Fitting a minibinder to the helical face of a GGDEF domain

The chemical problem at this site is how to cover an exposed aromatic ring when most of its neighbours are charged or polar. A binder has to offer nonpolar surface to the ring while finding partners for nearby arginines, lysines and an aspartate, all of which water already solvates well. The target is a diguanylate cyclase (GGDEF) domain-containing protein from Burkholderiaceae, and the binder is an 80-residue miniprotein.

Target sequence: MLVNRLEKRAATDPLTGLSNRKSLEKAVARVLSAQDGEAYRTALLLIDLDGFKQVNDAYGHGVGDLLLQRFAHALQARMRRGDTLSRLGGDEFVILARDLYSKTDAQAIADEVQSVLNAIQTVDGHPVSVSASIGVYLFSADTRDAPLDIPAIMRRADSAMFRAKTSGKNRTVFID

Starting binder: MKELKKLAEEYEFDVEIDEENDIAYLYPKDGDEPVAEFEGESMSQAFDKFEEVLKEIGIKKVIMKVDGEEFELEIDDEEQ

Backbone model:
Amino acid sequence: MLVNRLEKRAATDPLTGLSNRKSLEKAVARVLSAQDGEAYRTALLLIDLDGFKQVNDAYGHGVGDLLLQRFAHALQARMRRGDTLSRLGGDEFVILARDLYSKTDAQAIADEVQSVLNAIQTVDGHPVSVSASIGVYLFSADTRDAPLDIPAIMRRADSAMFRAKTSGKNRTVFID
Amino acid sequence: MKELKKLAEEYEFDVEIDEENDIAYLYPKDGDEPVAEFEGESMSQAFDKFEEVLKEIGIKKVIMKVDGEEFELEIDDEEQ
């Protein structure tokens, strides 16, 4: 059906095949409306690739696009069922990880992101060295004390990522 | 652009961050008006623009002012 095809195309990033911003926002909205699992928390990991612009500048956007595809493919192979991996554009990615017990669970996911990037040492025969600046907002679906909406969640994760960038990159910063 | 390159000889710059509006302001150390602004759709995007321009014109270090805290930031232009 044509409408379903258009909705599918509107749901994914054409370069990587990952979920796009619209699909991510729907996944976040489902978490916020769920209201069960008080013992579980959700993490939104906002990810920016350190050194990506240098790869484009040195080797061209074609090599940069291959890097993004390799990263997306490798990272998606490590995702748990129920987690959402999205690309927002450029070198920005998001993981929405559900059913977490602690910061340690979210840190392990961030470590997987760095591990995938560390394993990518060449792209199309060109040496690359990329890492990530990762901002993590760890929250519960409980909104009794303060309402959360998608822009607020994204701004909190961005503030954490901004701190990762300004404190040396190649690291994860949490915000609660 | 030539104006910013000439100012790179000033040795030090202060950067003020406005997280509410996602803007970074570049000031000469003793100046009370910014010589450049870097705006984005997020603070991280604004910072990316700021860093790119400063690398291009050769500024190596700035003093960052964020939420009343000051710290030195190195601008990585020849990392590898």
């Amino acid at each position: 059906m044509l409408v379903n095809r258009l909705e599918k195309r509107a749901a994914t990033d054409p370069l990587t095949g990952l979920s796009n911003r619209k699909s991510l926002e729907k996944a976040v909205a489902r978490v916020l409306s769920a209201q069960d699992g008080e013992a579980y928390r959700t993490a939104l990991l906002l990810i920016d690739l350190d050194g990506f612009k240098q790869v484009n500048d040195a080797y061209g956007h074609g090599v940069g696009d291959l890097l993004l595809q390799r990263f997306a493919h490798a990272l998606q192979a490590r995702m748990r069922r129920g987690d959402t991996l999205s690309r927002l554009g450029g070198d920005e990615f998001v993981i929405l990880a559900r059913d977490l017990y602690s910061k340690t669970d979210a840190q392990a996911i961030a470590d997987e992101v760095q591990s995938v990037l560390n394993a990518i040492q060449t792209v199309d025969g060109h040496p690359v060295s990329v890492s990530a600046s990762i901002g993590v907002y760890l929250f519960s679906a409980d909104t009794r004390d303060a309402p959360l909406d998608i822009p607020a969640i994204m701004r909190r994760a961005d503030s954490a990522m901004f701190r990762a960038k300004t404190s040396g990159k190649n690291r994860t910063v949490f915000i609660d | 652009m030539k104006e910013l390159k000439k100012l790179a000889e000033e040795y030090e710059f202060d950067v003020e961050i406005d997280e509410e509006n996602d803007i970074a302001y570049l000031y000469p150390k003793d100046g009370d008006e910014p010589v450049a602004e870097f705006e984005g759709e997020s603070m991280s995007q604004a910072f990316d623009k700021f860093e790119e321009v400063l690398k291009e014109i050769g500024i190596k270090k700035v003093i960052m002012k964020v939420d009343g805290e000051e710290f030195e930031l190195e601008i990585d232009d020849e990392e590898q």

The structures here are all computed, and every effect on binding is a prediction drawn from them rather than a measurement.

In the starting model, the target's ring, F162, is covered by binder residues I17, M43, F47 and V66, while the binder's F47, F71 and L73 rest against target T166. The binder's S42, M43 and S44 hydrogen bond to target D158, and several binder carboxylates pair with the target's K53, R155, R163, K165 and K169. Both chains have a D48, so I specify which one I mean. All mutations are in the binder, and each trial is compared with the current lead, initially the starting design.

In trial 1, F47Y and L73V make the binder a much worse partner in the prediction. F47, on the second helix, originally lies against target F162, K165 and T166, and L73, on the fifth strand, against T166. One mutation adds a hydroxyl and the other shortens a nonpolar side chain. The variant has no reliable docked position, so I can't tell which is responsible.

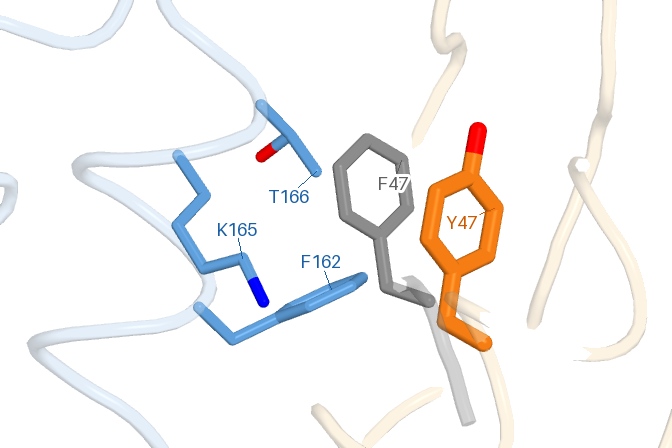
F47Y beside target F162, K165 and T166, with the old side chain in gray, the new one in orange and target residues in blue. Dashes in these pictures mark polar contacts in a single prediction; the discussion ignores those that don't recur across predictions.

Trial 2 places Q45R, K55R and L73V in the current lead, and predicted binding shifts very unfavorably. Q45, on the second helix, has no consistent target contact beforehand, and K55 sits near the like charge of target K169. Again no trustworthy complex forms. L73V is common to both trials, which makes it a suspect without isolating it.

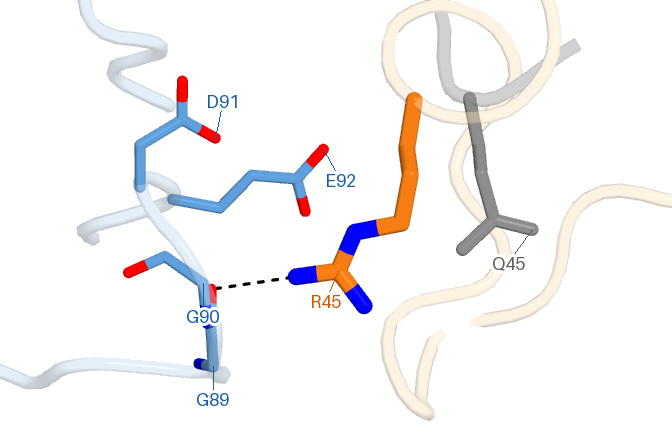
Q45R with target G89, G90, D91 and E92.

Following I17A and E52D in trial 3, predicted binding is enhanced. A17, on the first strand, still touches target F162, and binder M64 now joins the packing around that ring. Plausibly the smaller side chain lets the ring settle differently against the sheet. D52, on the second helix, keeps contact with target K53 but loses the salt bridge E52 made, so that pair seems dispensable. Both mutations enter the current lead and share the credit.

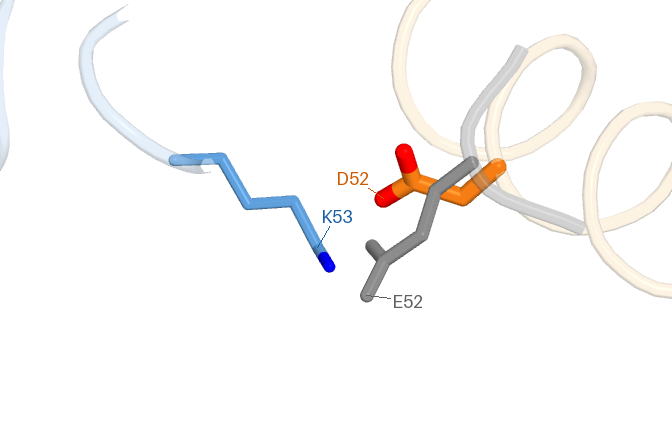
E52D next to target K53.

Trial 4 looks at E19I alone, and the predicted call is sharply reduced binding. E19 is a busy loop residue: it hydrogen bonds to target S159, makes a backbone hydrogen bond with R155, leans on F162 and forms a salt bridge with R163. Isoleucine offers nonpolar surface but neither charge nor a side-chain hydrogen bond. The model can no longer place the binder with confidence, which suggests those polar interactions matter.

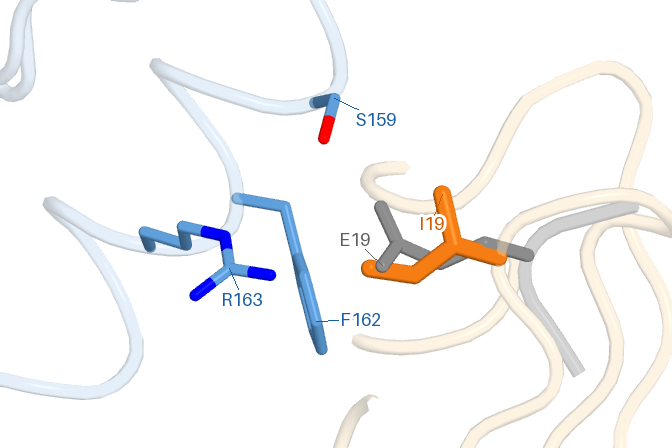
E19I among target S159, F162 and R163.

Three changes are made in trial 5, E19Q, V66L and F71Y, and the computed outcome is a steep decline. Glutamine keeps the shape of E19 but gives up the charge that pairs with target R163. V66L adds bulk on the fourth strand against target F162, and F71Y adds a hydroxyl on the fifth strand near T166. Any of these could contribute, and there is no dependable complex to inspect.

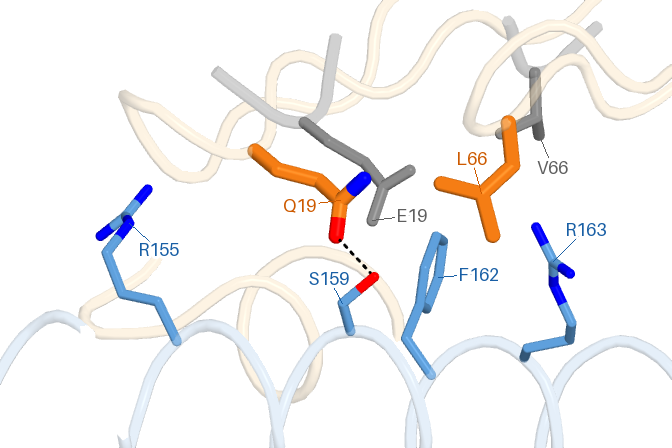
E19Q and V66L with target R155, S159, F162 and R163.

I flag trial 6, with E20L, S42T and E51S, as predicted to bind far more loosely than the current lead. Loop residue E20 only grazes target R155, but S42 hydrogen bonds to target D158 and E51 pairs with K169. Threonine keeps the hydroxyl while adding a methyl group that might crowd it, and serine at 51 cannot form a salt bridge. The docking becomes uncertain, leaving these as possibilities.

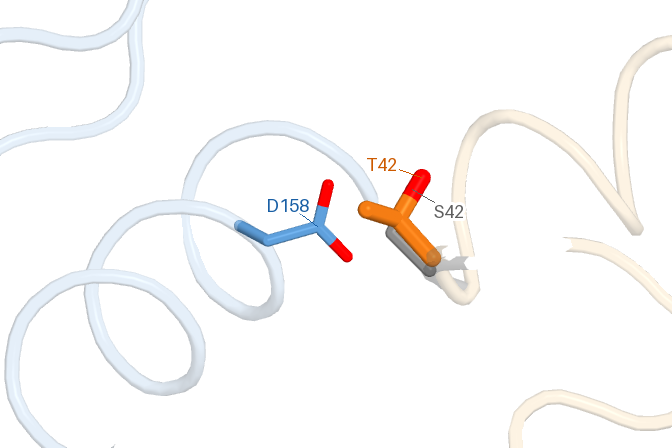
S42T beside target D158.

In trial 7, D22E, F47Q and E78Y leave the binder expected to bind much worse. D22, on the second strand, pairs with target R155, and loop residue E78 just brushes target Q54. No convincing binding mode remains. F47Q is chemically my first suspect, since it swaps a ring touching target F162, K165 and T166 for a polar amide, but it isn't tested alone.

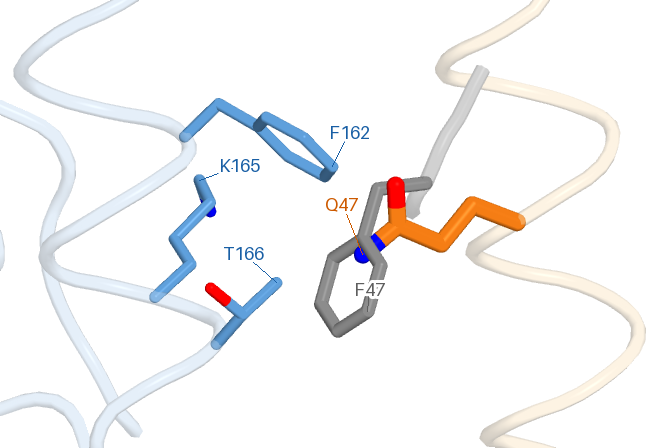
F47Q, overlaid on the earlier design's pose, with target F162, K165 and T166.

Trial 8 puts L73E and E78D into the current lead, shifting modelled binding strongly for the worse. The binder again lacks a well-defined position. E78D shortens a residue that hardly meets the target, whereas L73E puts a carboxylate where leucine packs against target T166. The cost of partly burying that charge is a reasonable guess at the cause.

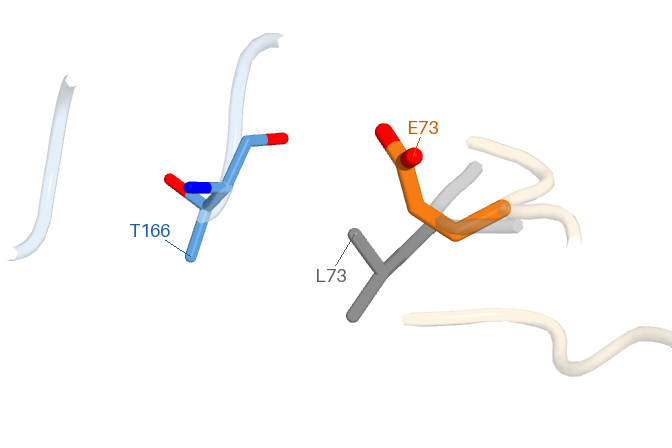
L73E, overlaid on the earlier design's pose, with target T166.

With G31E, F47Y and K55R in trial 9, computed binding improves. Loop position 31 has no regular target contact before or after, Y47 covers the same target F162, K165 and T166 as the phenylalanine did, and R55 stays near the like charge of target K169. These contacts don't explain the gain. Still, F47Y and K55R are evidently acceptable in this background, which adds to the suspicion on L73V in the first two trials. All three mutations are carried forward.

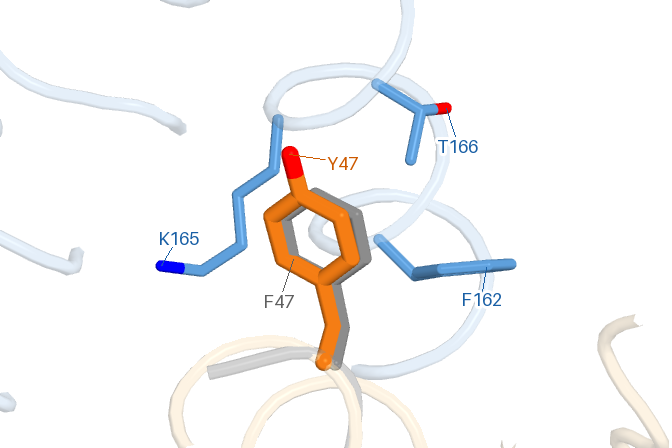
F47Y against target F162, K165 and T166.

Trial 10 examines A17I, D48S and E78S, and the prediction is reduced binding. The restored I17 touches target F162, but binder V66 loses that ring and binder F71 loses target T166. On the second helix, binder D48 forms a salt bridge with target K165 while lying near the target's own D48. Serine removes that like-charge pairing but only skims K165. S78 loses the faint contact with target Q54.

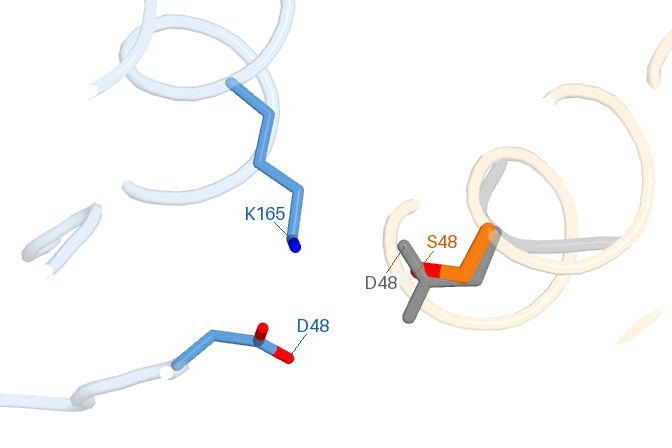
Binder mutation D48S with target D48 and K165.

Trial 11 makes the single change D48S, and the predicted result is a decline. The salt bridge to target K165 again dwindles to a glancing touch. With the mutation isolated, I infer that this bridge is worth more than relief from repulsion by target D48. The V66 and F71 contacts survive here, so their loss in trial 10 probably involves the other mutations.

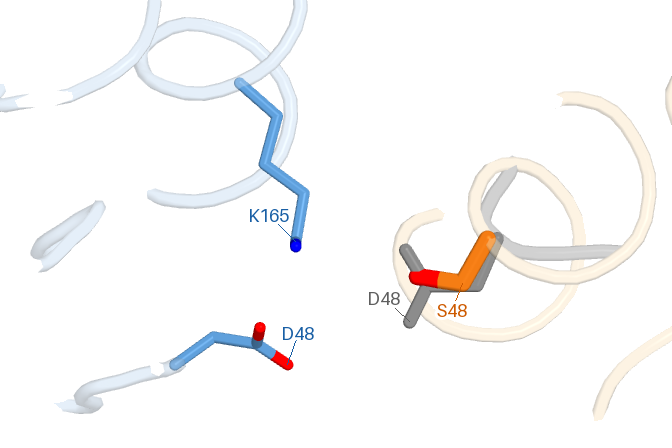
D48S in the binder, shown near the target's D48 and K165.

Trial 12 combines E19A, S42Y and D48A, which I flag as far looser than the current lead by prediction. The alanines remove the carboxylates that pair with target R163 and K165, and tyrosine puts a large ring where a small serine hydrogen bonds to target D158. With three polar contacts disturbed and no credible complex, the damage can't be apportioned.

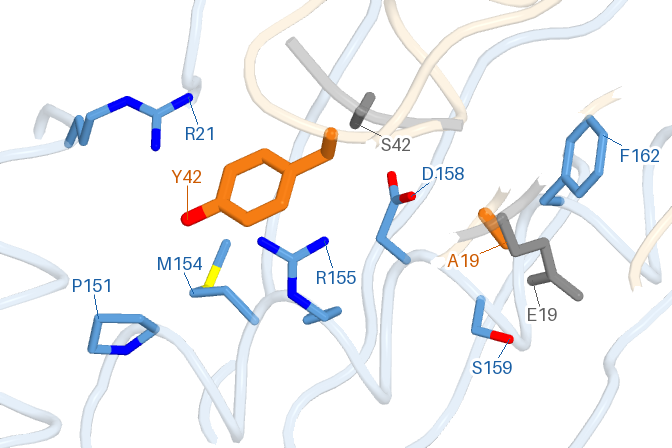
S42Y and E19A with target R21, P151, M154, R155, D158, S159 and F162.

In trial 13, E19Y, D76K and E78K make the modelled binding much worse. Tyrosine cannot replace the E19 salt bridge to target R163. Loop residue D76 pairs with target K169 in the current lead, so lysine there would turn attraction into repulsion, and E78K reverses another charge near target Q54. The model finds no secure placement, as with every other replacement of E19.

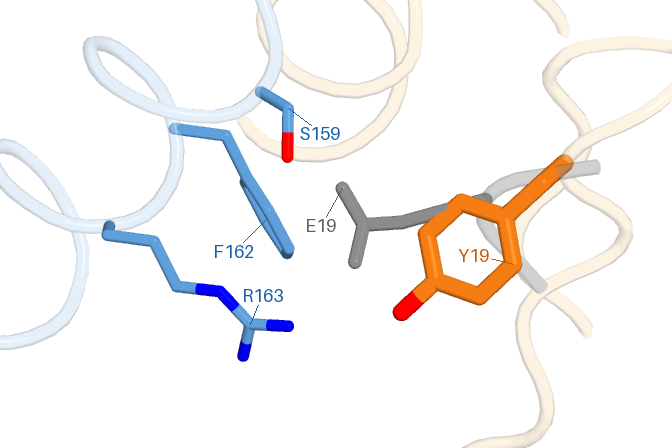
E19Y, overlaid on the earlier design's pose, with target S159, F162 and R163.

F50L, placed in the current lead for trial 14, shifts predicted binding favorably. Position 50 is on the second helix, and neither side chain makes a lasting contact with the target, so the contacts offer no explanation. Leucine may alter the binder's internal packing and how that helix is presented, though this is conjecture. The mutation is kept.

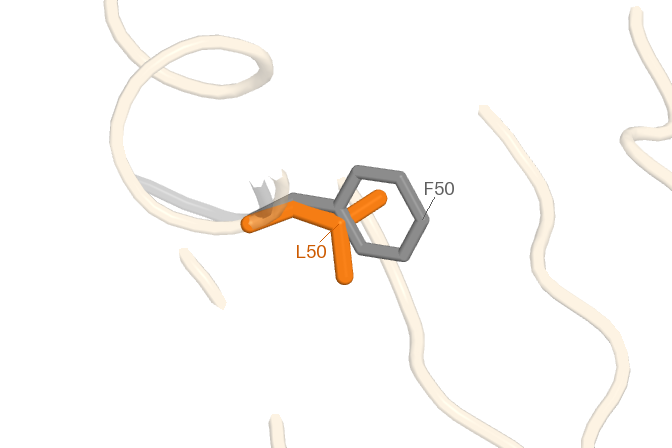
F50L, with no target residue close enough to be drawn.

Following Q45L in trial 15, predicted binding is greatly reduced. The glutamine has no persistent target contact, and the leucine just reaches target E92. A nonpolar group is a poor neighbour for a carboxylate, but so faint a contact hardly accounts for so large a drop. Q45R also belongs to a much weaker variant, so I would be wary of treating this position as free.

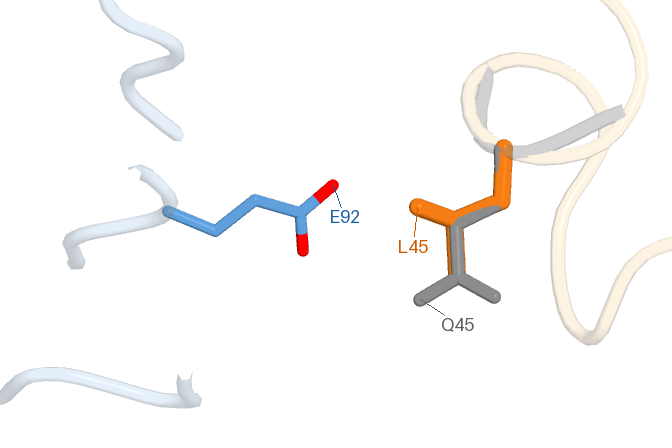
Q45L near target E92.

Trial 16 looks at E37I with M64V, and the computed call is much weaker binding. Position 37, on the third strand, stays clear of the target either way. M64, on the fourth strand, reaches target F162, whereas the shorter valine does not. The binder shifts, its S44 loses a hydrogen bond to the F162 backbone, and its Y47 leaves target K165. Methionine's reach may help seat the interface, although E37I could also contribute.

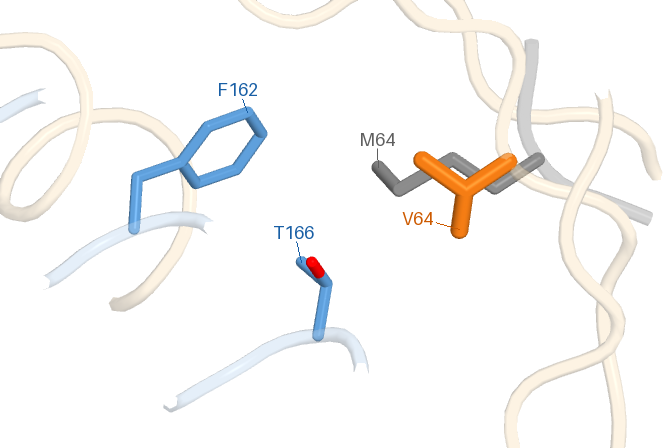
M64V with target F162 and T166.

The changes in trial 17 are A17I, M64V and D67Y, and the expected outcome is a large decline. I17 touches target F162, but V64 again loses it. In a binder loop, D67 pairs with target R163, while Y67 only brushes S159. The binder moves, and its E19 loses contact with target S159, F162 and R163. Both salt bridges to R163 are therefore gone, which likely adds to the cost of the altered packing.

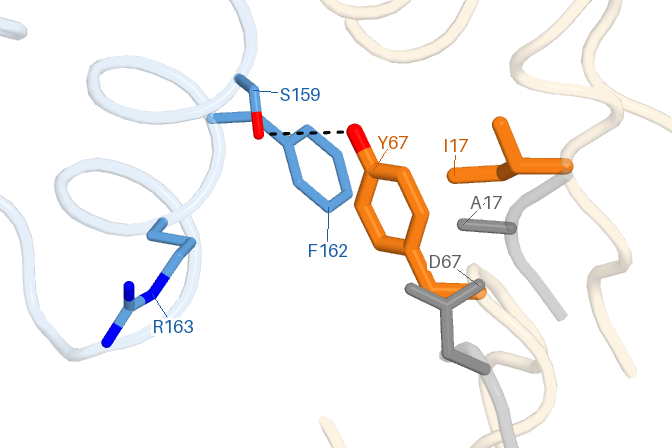
D67Y and A17I with target S159, F162 and R163.

For trial 18, I flag D48S plus L73V as predicted to be far looser than the current lead. S48 makes no stable target contact, so the bridge to target K165 is gone, and binder Y47 also loses its packing on that lysine. V73 still touches target T166. The drop is larger than for D48S alone, consistent with a cost from L73V, though the lead has gained F50L in between.

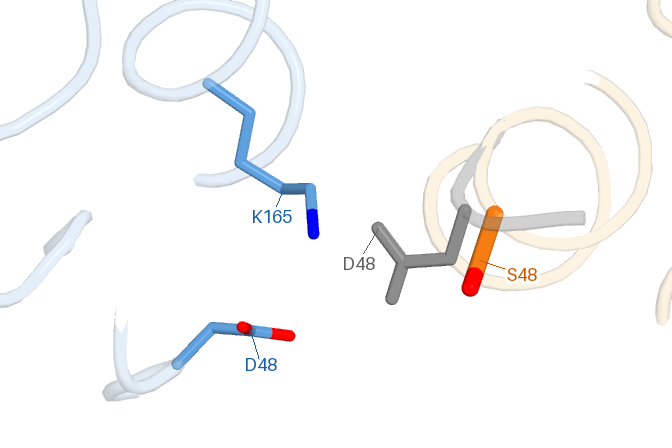
Binder mutation D48S alongside target D48 and K165.

The best design overall is the one from trial 14, carrying I17A, G31E, F47Y, F50L, E52D and K55R. It is predicted to bind far better than the start, with a confidently modelled interface.

Final binder: MKELKKLAEEYEFDVEADEENDIAYLYPKDEDEPVAEFEGESMSQAYDKLEDVLREIGIKKVIMKVDGEEFELEIDDEEQ

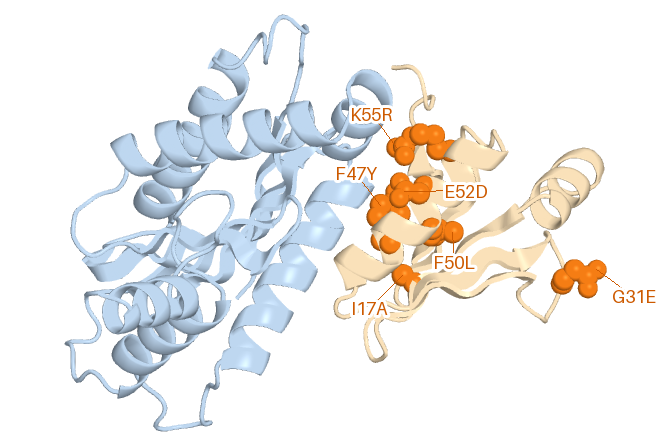
The whole final complex, with the target in pale blue, the binder in pale orange and side chains that differ from the start as orange spheres.

What the predictions favor at this target is a fitted nonpolar cover for F162 and T166, surrounded by well-placed polar partners. Binder A17, M43, Y47, M64 and V66 pack around target F162, and Y47, F71 and L73 cover T166. The preferred combination has a small residue at 17, an aromatic at 47, a long flexible side chain at 64 and leucine at 73, although none of these is tested alone. Away from the interface, leucine is preferred to phenylalanine at 50.

Around that core, the predictions favor binder carboxylates facing the target's positive charges: E19 and D67 for R163, D22 for R155, D48 for K165 and E51 for K169. The evidence is most direct for E19 and binder D48. Target D158 is held by the small hydroxyls of binder S42 and S44 and the backbone of M43 and S44. The predictions argue against removing those carboxylates, putting leucine at 45 and, more tentatively, enlarging 42, shortening 64, or shortening or charging 73.